Mutations in a two-helix minibinder against an anti-sigma factor antagonist from Umezawaea

The target was an anti-sigma factor antagonist from Umezawaea, and the binder was a minibinder of 80 residues.

Target sequence: MGEFRSPEEQITVDFTMHGEISVVCVAGEVDMTTSTSVGETLRTLLEYRPTALVLDLTETDYFGSGGLAILIDTVERTTRAGVGFAVASGRACVLRPLRVTKVDTVVRVYPDTDAALRALELALSARAAG

Starting binder sequence: YDFFDDFSEDDEEFAELLVIFFPYFFQQSLERLLRLFRRANNDPSSLKRLLQKLKKDIREDFDVFVDIVRRLYRFRRRRA

The two are predicted to dock like this:
């Protein structure tokens, strides 16, 4: 019988810029194996000290404990660095794990990418006006 | 540092967090196993490998779950 492929082969991680806001888009399944590449991407990006970061999970089809660990790590790192951080997703497969674990109390989650970007842009404008 | 030193003062609170969170991680792993089985056309010969994968995933999920609970506990205490 054939062997199954690693879940790691079922994820895509893309990076884009919207003004000063970095957007990391994850498509596919975030599990223990695939979360390593997401985590490395986010840590590398934070070394460049972006003004703000959106983790875009709108195309994520599975979000397990590995994904939650990455979220908590990213919240801690962005908070320490003064980097704005928001998550974009309206999918139950992302929202339910966050609610059950109460991770949704320490990170802002928006229903889509545009909403997350607008919230971060508003926060950045408020800091610049001060 | 001993991993459990942060929770040694209140083992009951740690146990409550495990009881709240563990069923959700287990359910996610089981649902994924069933999806993989269906992608293998429900071929019984795939079950041994898939069950070994589930066993490994459950152990790894447990380790990560404990880490998540510990980090959330520390994060919330710092805000107090």
């Amino acid at each position: 019988m054939g062997e199954f492929r690693s879940p790691e082969e079922q994820i895509t991680v893309d990076f884009t810029m919207h003004g000063e806001i970095s957007v990391v888009c994850v498509a596919g399944e975030v599990d223990m194996t695939t979360s390593t590449s997401v985590g490395e991407t986010l840590r590398t990006l934070l070394e460049y000290r972006p003004t703000a970061l959106v983790l875009d999970l709108t195309e994520t089809d599975y979000f397990g404990s590995g994904g939650l660990a990455i979220l908590i790590d990213t919240v801690e790192r962005t908070t320490r660095a003064g980097v704005g951080f928001a998550v974009a997703s309206g999918r139950a497969c992302v929202l339910r794990p966050l609610r059950v674990t109460k991770v949704d109390t320490v990170v802002r989650v928006y229903p889509d990418t545009d909403a997350a970007l607008r919230a971060l842009e508003l926060a950045l404008s408020a800091r610049a006006a001060g | 540092y001993d991993f459990f030193d942060d929770f040694s003062e209140d083992d009951e609170e740690f146990a409550e967090l495990l009881v709240i969170f563990f069923p959700y991680f287990f359910q996610q792993s089981l649902e994924r196993l069933l999806r993989l089985f269906r992608r293998a056309n429900n071929d019984p010969s795939s079950l041994k490998r898939l069950l070994q994968k589930l066993k490994k995933d459950i152990r790894e999920d447990f380790d990560v779950f404990v880490d998540i609970v510990r980090r959330l506990y520390r994060f919330r205490r710092r805000r107090a």

The structures and the changes in binding described here were all computed, and none was measured in the laboratory.

The first mutant carried L36F, in helix 1 of the binder. In the starting design, which served as the first baseline, Leu36 had no lasting contact with the target. The modelled interface deteriorated, so leucine was kept. Phe36 could not be placed with confidence, and the contacts do not explain why the larger aromatic side chain was less favorable than leucine.

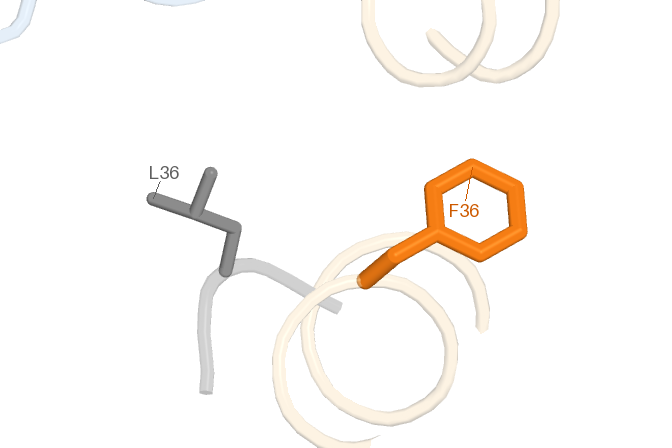
Close-up of L36F laid onto the earlier design's pose, with the old side chain in gray and the new one in orange; no target residue is close enough to be drawn. Each close-up shows one of several predicted models, with close polar atoms joined by dashes; only those that persist from model to model count as bonds in the text.

The next mutant carried K53R, in helix 2. Lys53 of the baseline made no steady contact with the target. With arginine there, the modelled interface improved, and K53R became part of the baseline. Arg53 formed salt bridges with the target's Glu3 and Glu9 and a hydrogen bond to the backbone of the target's Phe4, although it also lay close to the like-charged Arg5. Elsewhere, binder Phe25 gained packing on Gly64 and binder Arg32 on Glu9, while binder Phe21 lost its packing on Val100. Both lysine and arginine are positively charged, so the gain probably reflects arginine's ability to form several polar contacts at once beside acidic residues.

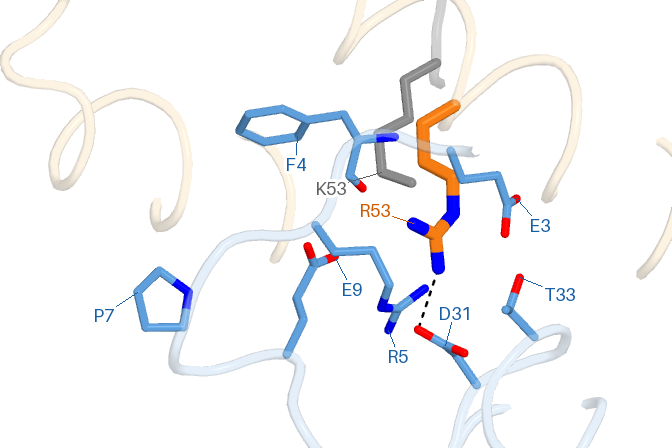
Close-up of K53R with the target's Glu3, Phe4, Arg5, Pro7, Glu9, Asp31 and Thr33.

Two mutations in helix 2, E60D and R71D, were then made together. In the baseline, Glu60 packed on the target's Met32. Arg71 packed on Ile72 and Glu76 and formed salt bridges with Asp73 and Glu76. The modelled interface deteriorated by a wide margin, and the baseline stood. Neither new aspartate could be placed with confidence. R71D replaced a positive charge with a negative one beside two acidic target residues, which probably caused repulsion, but the pair was never split, so the share owed to E60D is unknown.

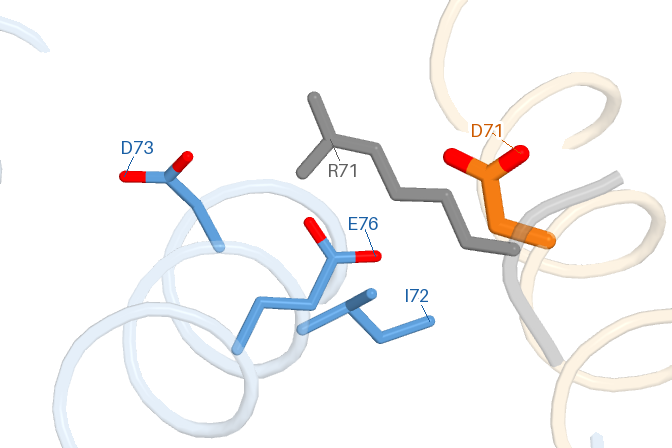
Close-up of R71D laid onto the earlier design's pose, with the target's Ile72, Asp73 and Glu76.

A triple mutant combined Y24F and L36R in helix 1 with F65L in helix 2. Tyr24 had packed on the target's Arg96, Pro97 and Val100. Leu36, which had made no steady contact in the starting design, now packed on Glu8 and Glu9, and Phe65 touched nothing steadily. The modelled interface improved, and all three mutations were carried forward. Phe24 kept the packing of Tyr24. Arg36 kept the packing of Leu36 and added a salt bridge with the target's Glu29, while Leu65 packed on Ser65. Binder Ser29 gained a hydrogen bond to Tyr62, and binder Leu17 and Ile20 lost their packing on Thr101 and Val100. A positive charge at position 36 suits the acidic residues nearby, which may have helped, but the three mutations were not tested apart.

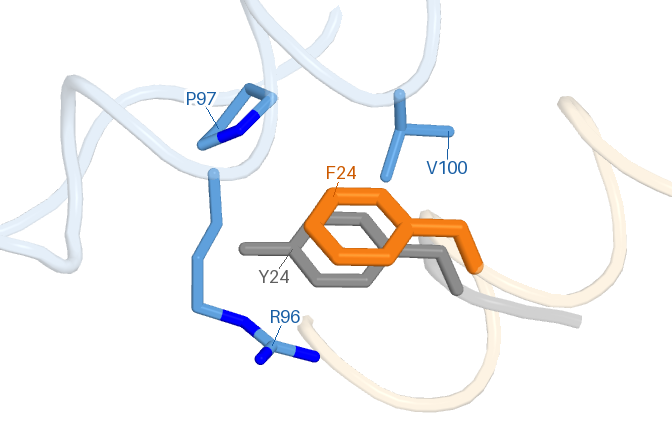
Close-up of Y24F with the target's Arg96, Pro97 and Val100.

D2E changed a residue in the loop at the start of the binder, where Asp2 made no steady contact with the target. The modelled interface was essentially unchanged, and Asp2 was retained. Glu2 made no steady contact either. The salt bridge between binder Arg71 and the target's Asp73 was no longer seen, without a visible effect on the outcome. The swap kept the negative charge at a site away from the target, which probably explains why so little changed.

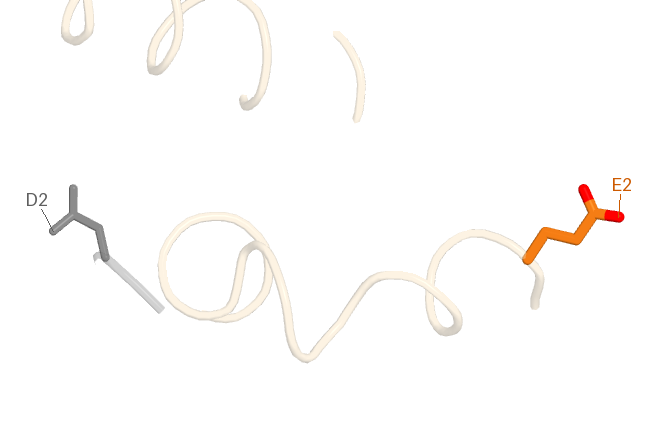
Close-up of D2E, with the old binder laid onto the new pose; no target residue is close enough to be drawn.

F7E and L34F in helix 1 were combined with V64T in helix 2. Neither Phe7 nor Leu34 had a steady contact with the target, whereas Val64 packed on Met32 and Ser65. Overall, the modelled interface stayed level with the baseline, which was left as it was. Glu7 and Phe34 remained without steady contacts, and Thr64 packed on the same two target residues as valine had. Valine and threonine are similar in size, so the packing was probably easy to preserve.

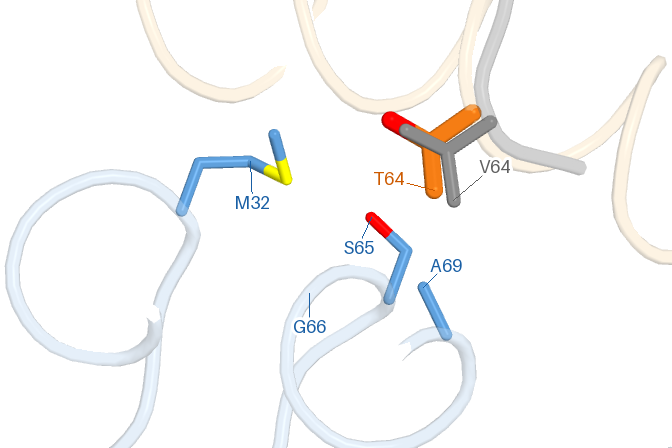
Close-up of V64T with the target's Met32, Ser65, Gly66 and Ala69.

S29E in helix 1 and I68V in helix 2 made up the next mutant. Ser29 had a hydrogen bond to the target's Tyr62, and Ile68 packed on Leu68, Ala69 and Ile72. The modelled interface improved, and both mutations joined the baseline. Yet the listed contacts were the same as before: Glu29 kept the hydrogen bond to Tyr62, and Val68 packed on the same three residues. The contacts therefore do not explain the gain, nor do they show which mutation was responsible.

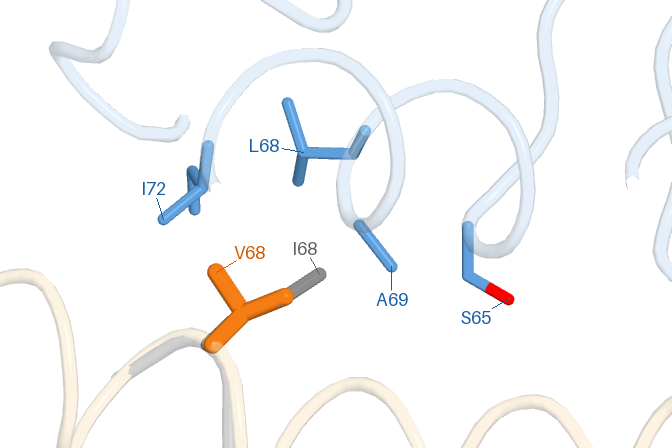
Close-up of I68V with the target's Ser65, Leu68, Ala69 and Ile72.

I20Q, in helix 1, replaced an isoleucine that made only slight contact with the target's Val100. The modelled interface deteriorated, and Ile20 stayed. Gln20 also made only slight contact with Val100. Around it, binder Phe25 lost its packing on Ser65 and binder Val68 its packing on Ile72, while binder Leu72 exchanged packing on Val103 for packing on Val106. Phe21 regained its packing on Val100. A likely reason for the loss is that glutamine is polar and suits a greasy neighbor such as valine less well than isoleucine does.

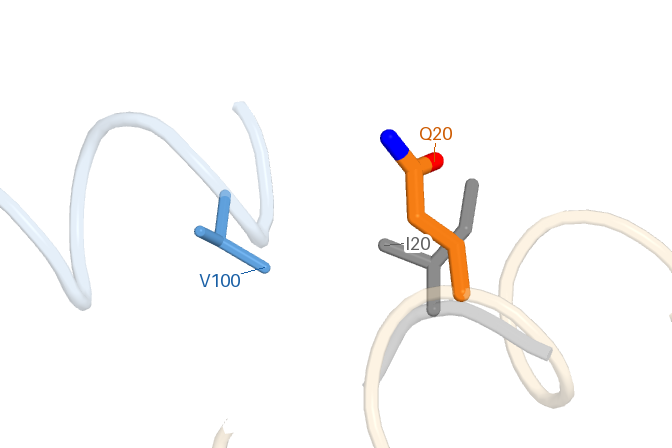
Close-up of I20Q with the target's Val100.

F75I changed a residue near the end of helix 2. Phe75 had packed on the target's Val75 and Glu76. The modelled interface improved, and isoleucine was carried forward. Ile75 kept both contacts and added packing on Ile72 and Val106. Binder Arg79 gained a hydrogen bond to the backbone of Val106, Leu72 packed on Val106, and Arg71 packed on Asp73, while Val68 lost its packing on Ile72. The smaller, aliphatic side chain probably fitted better among the target's aliphatic residues.

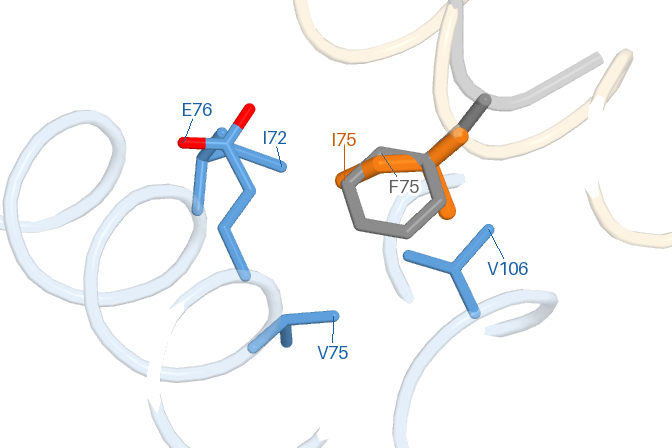
Close-up of F75I with the target's Ile72, Val75, Glu76 and Val106.

R32Q in helix 1 was tested with K56R and D61S in helix 2. Arg32 formed salt bridges with the target's Glu29 and Asp31 and packed on Asp31 and Tyr62. Lys56 only grazed Thr33, and Asp61 both packed on Ser65 and formed a hydrogen bond to it. No clear change in the modelled interface followed, and the baseline was kept. Gln32 retained a hydrogen bond to Glu29 and packing on Tyr62, Arg56 had no steady contact, and Ser61 kept the hydrogen bond to Ser65. Binder Arg36 gave up salt bridges with Glu9 and Glu29 for one with Asp31, and Arg39 exchanged Glu8 for Glu29. These neighboring positive charges may have made up for the one lost at position 32.

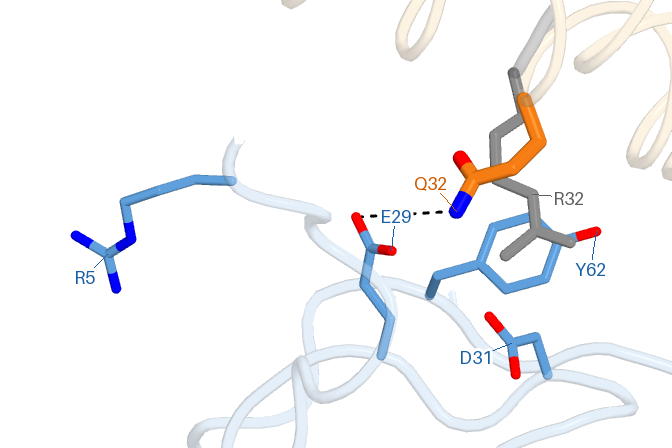
Close-up of R32Q with the target's Arg5, Glu29, Asp31 and Tyr62.

K56R and V64I, both in helix 2, came next. Lys56 made slight contact with the target's Thr33, and Val64 packed on Met32 and Ser65. The modelled interface held steady, and neither mutation was adopted. Arg56 had no steady contact, while Ile64 packed on the same two residues as valine. The extra bulk of isoleucine brought no new listed contact, which may be why it offered no visible advantage.

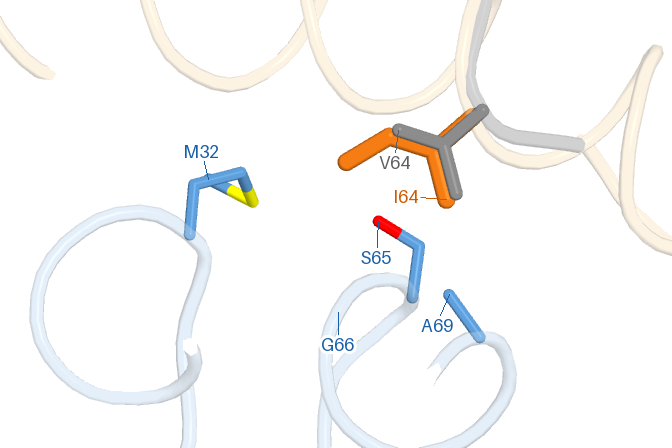
Close-up of V64I with the target's Met32, Ser65, Gly66 and Ala69.

F25V and Q28R were paired in helix 1. Phe25 packed on the target's Gly64, Ser65, Leu68, Pro97 and Thr101. Gln28 packed on Tyr62 and formed a hydrogen bond to the backbone of Phe63. The modelled interface deteriorated severely, and both original residues were kept. Val25 retained only a slight contact with Ser65, and Arg28 still packed on Tyr62 but lost the hydrogen bond. Binder Arg36 also lost its salt bridge with Glu29, and binder Arg76 its hydrogen bond to the backbone of Thr101. Valine is much smaller than phenylalanine and probably could not span the same surface, though the effect of Q28R was not separated.

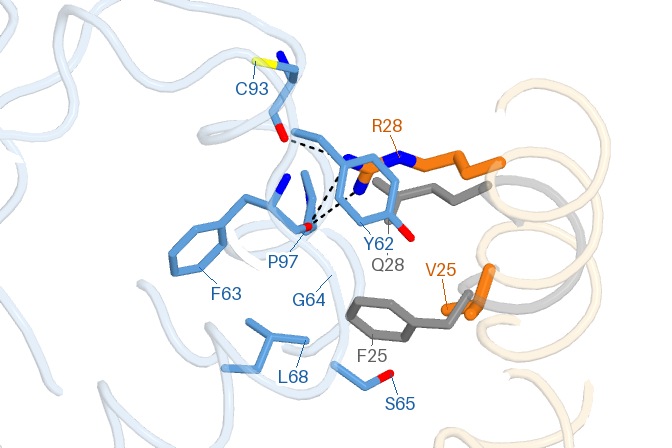
Close-up of F25V and Q28R with the target's Tyr62, Phe63, Gly64, Ser65, Leu68, Cys93 and Pro97.

D61S was then made alone in helix 2. Asp61 packed on the target's Ser65 and had a hydrogen bond to it. Little moved in the modelled interface, and aspartate remained in the baseline. Ser61 kept the hydrogen bond but not the packing. Binder Val64 lost its packing on Ser65, while Arg71 gained packing on Glu76. Both side chains are polar and can hydrogen-bond to Ser65, which probably explains the tolerance.

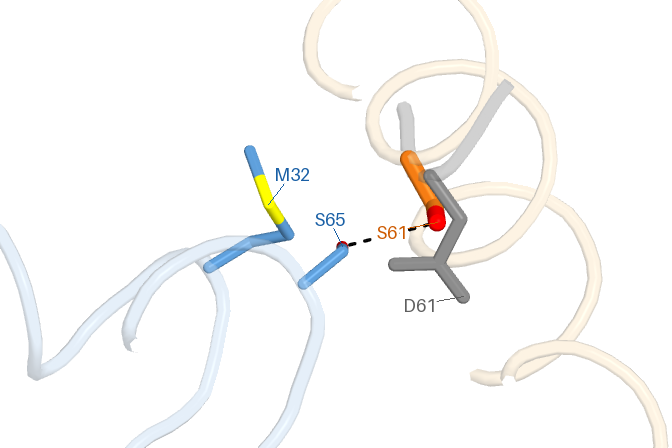
Close-up of D61S with the target's Met32 and Ser65.

K56R was also made alone. As before, Lys56 only grazed the target's Thr33. The modelled interface neither improved nor deteriorated noticeably, and lysine stayed. Arg56 had no steady contact with the target. The mutation preserved the positive charge at a site with little contact to lose, a likely reason for the small effect.

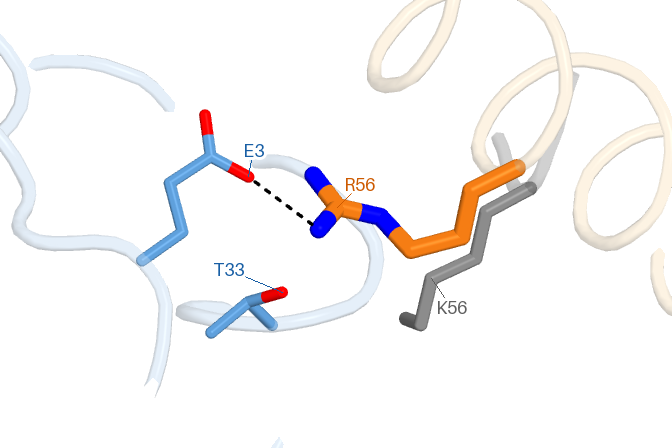
Close-up of K56R with the target's Glu3 and Thr33.

F25N in helix 1 was combined with I75L and R79I in helix 2. Phe25 had its broad packing on Gly64, Ser65, Leu68, Pro97 and Thr101 of the target. Ile75 packed on Ile72, Val75, Glu76 and Val106, and Arg79 packed on Val106 and had a hydrogen bond to its backbone. The modelled interface deteriorated drastically, and the baseline was unchanged. Asn25 made only slight contact with Ser65. Leu75 kept all four contacts of isoleucine, while Ile79 kept the packing but not the hydrogen bond. The loss of a large aromatic side chain at position 25 is the likeliest main cause, but the mutations were not separated.

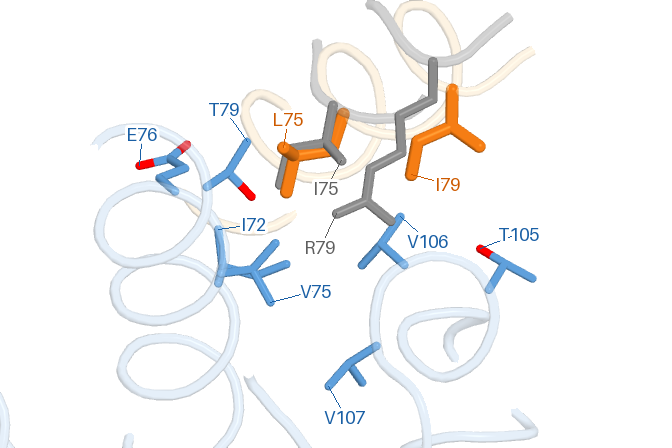
Close-up of I75L and R79I with the target's Ile72, Val75, Glu76, Thr79, Thr105, Val106 and Val107.

D61S returned together with V64I, both in helix 2. Asp61 packed on and hydrogen-bonded to the target's Ser65, and Val64 packed on Met32 and Ser65. The modelled interface remained about as good as the baseline, which was retained. Ser61 kept the hydrogen bond, and Ile64 kept both packing contacts. The main interactions survived both swaps, which probably accounts for the result.

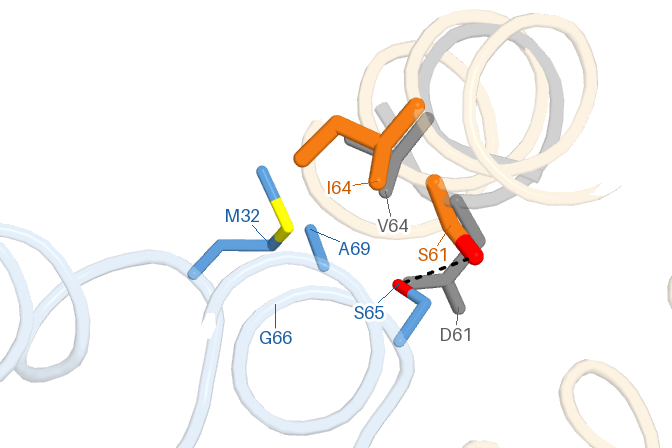
Close-up of D61S and V64I with the target's Met32, Ser65, Gly66 and Ala69.

S45R lay at the start of helix 2, where Ser45 made no steady contact with the target. The modelled interface showed no meaningful change, and serine was kept. Arg45 found no steady contact either, and binder Asp61 lost its packing on Ser65. An added positive charge probably does little where it reaches no acidic partner.

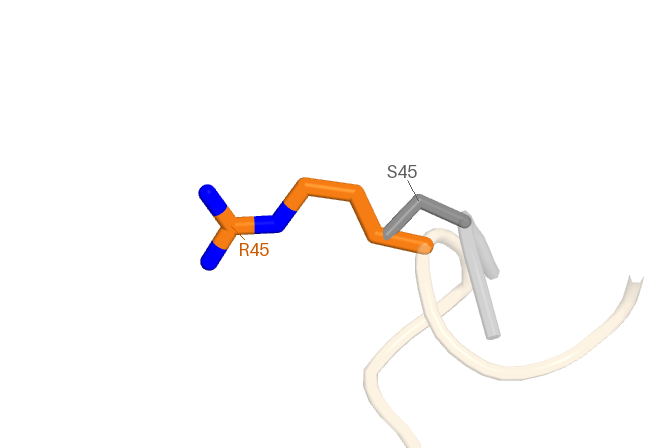
Close-up of S45R; no target residue is close enough to be drawn.

The best design was therefore the baseline set by F75I, which combined Y24F, S29E, L36R, K53R, F65L, I68V and F75I. Its modelled interface improved greatly on that of the starting design.

Final binder sequence: YDFFDDFSEDDEEFAELLVIFFPFFFQQELERLLRRFRRANNDPSSLKRLLQRLKKDIREDFDVLVDVVRRLYRIRRRRA

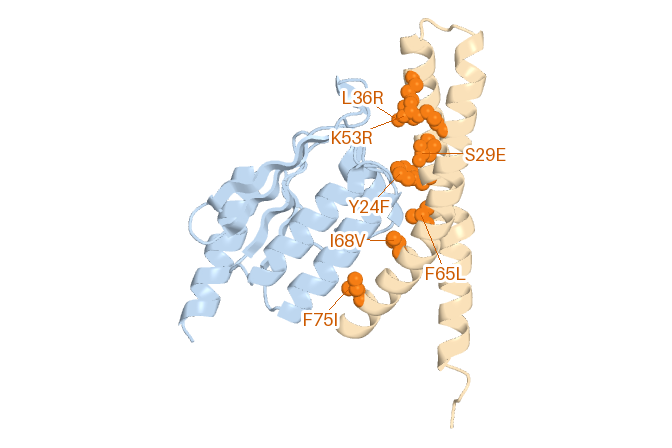
The whole final complex, with the target in pale blue, the binder in pale orange and the side chains that differ from the start as orange spheres.

The predictions favor a binder that meets two kinds of surface on this target. The first is greasy, formed by Leu68, Ala69, Ile72, Val75, Pro97, Val100, Val103 and Val106. Binder position 25 seems to need a large aromatic side chain: both mutants that lost Phe25 fared far worse, although each carried other mutations. Position 75 favors isoleucine over phenylalanine, a preference seen in isolation; leucine kept the same contacts but was tested only in a poor combination. Position 20 favors isoleucine over glutamine, and position 24 accepts phenylalanine. At position 64, valine, isoleucine and threonine all served about equally well.

The second surface is acidic, formed by Glu8, Glu9, Glu29 and Asp31, with Asp73 and Glu76 at another edge. Arginine is favored at position 53, where it outperformed lysine on its own, and it appeared in a successful combination at position 36, where phenylalanine did poorly. Arg39 also reaches this surface. Position 32 tolerated glutamine, at least alongside K56R and D61S. Arg71 faces Asp73 and Glu76, so a negative charge there is best avoided, although R71D was tested only with E60D. Position 61 needs a polar residue that can reach Ser65, and aspartate and serine performed alike. Changes at positions 2, 45 and 56 had little predicted effect, so effort is better spent on residues that touch the target.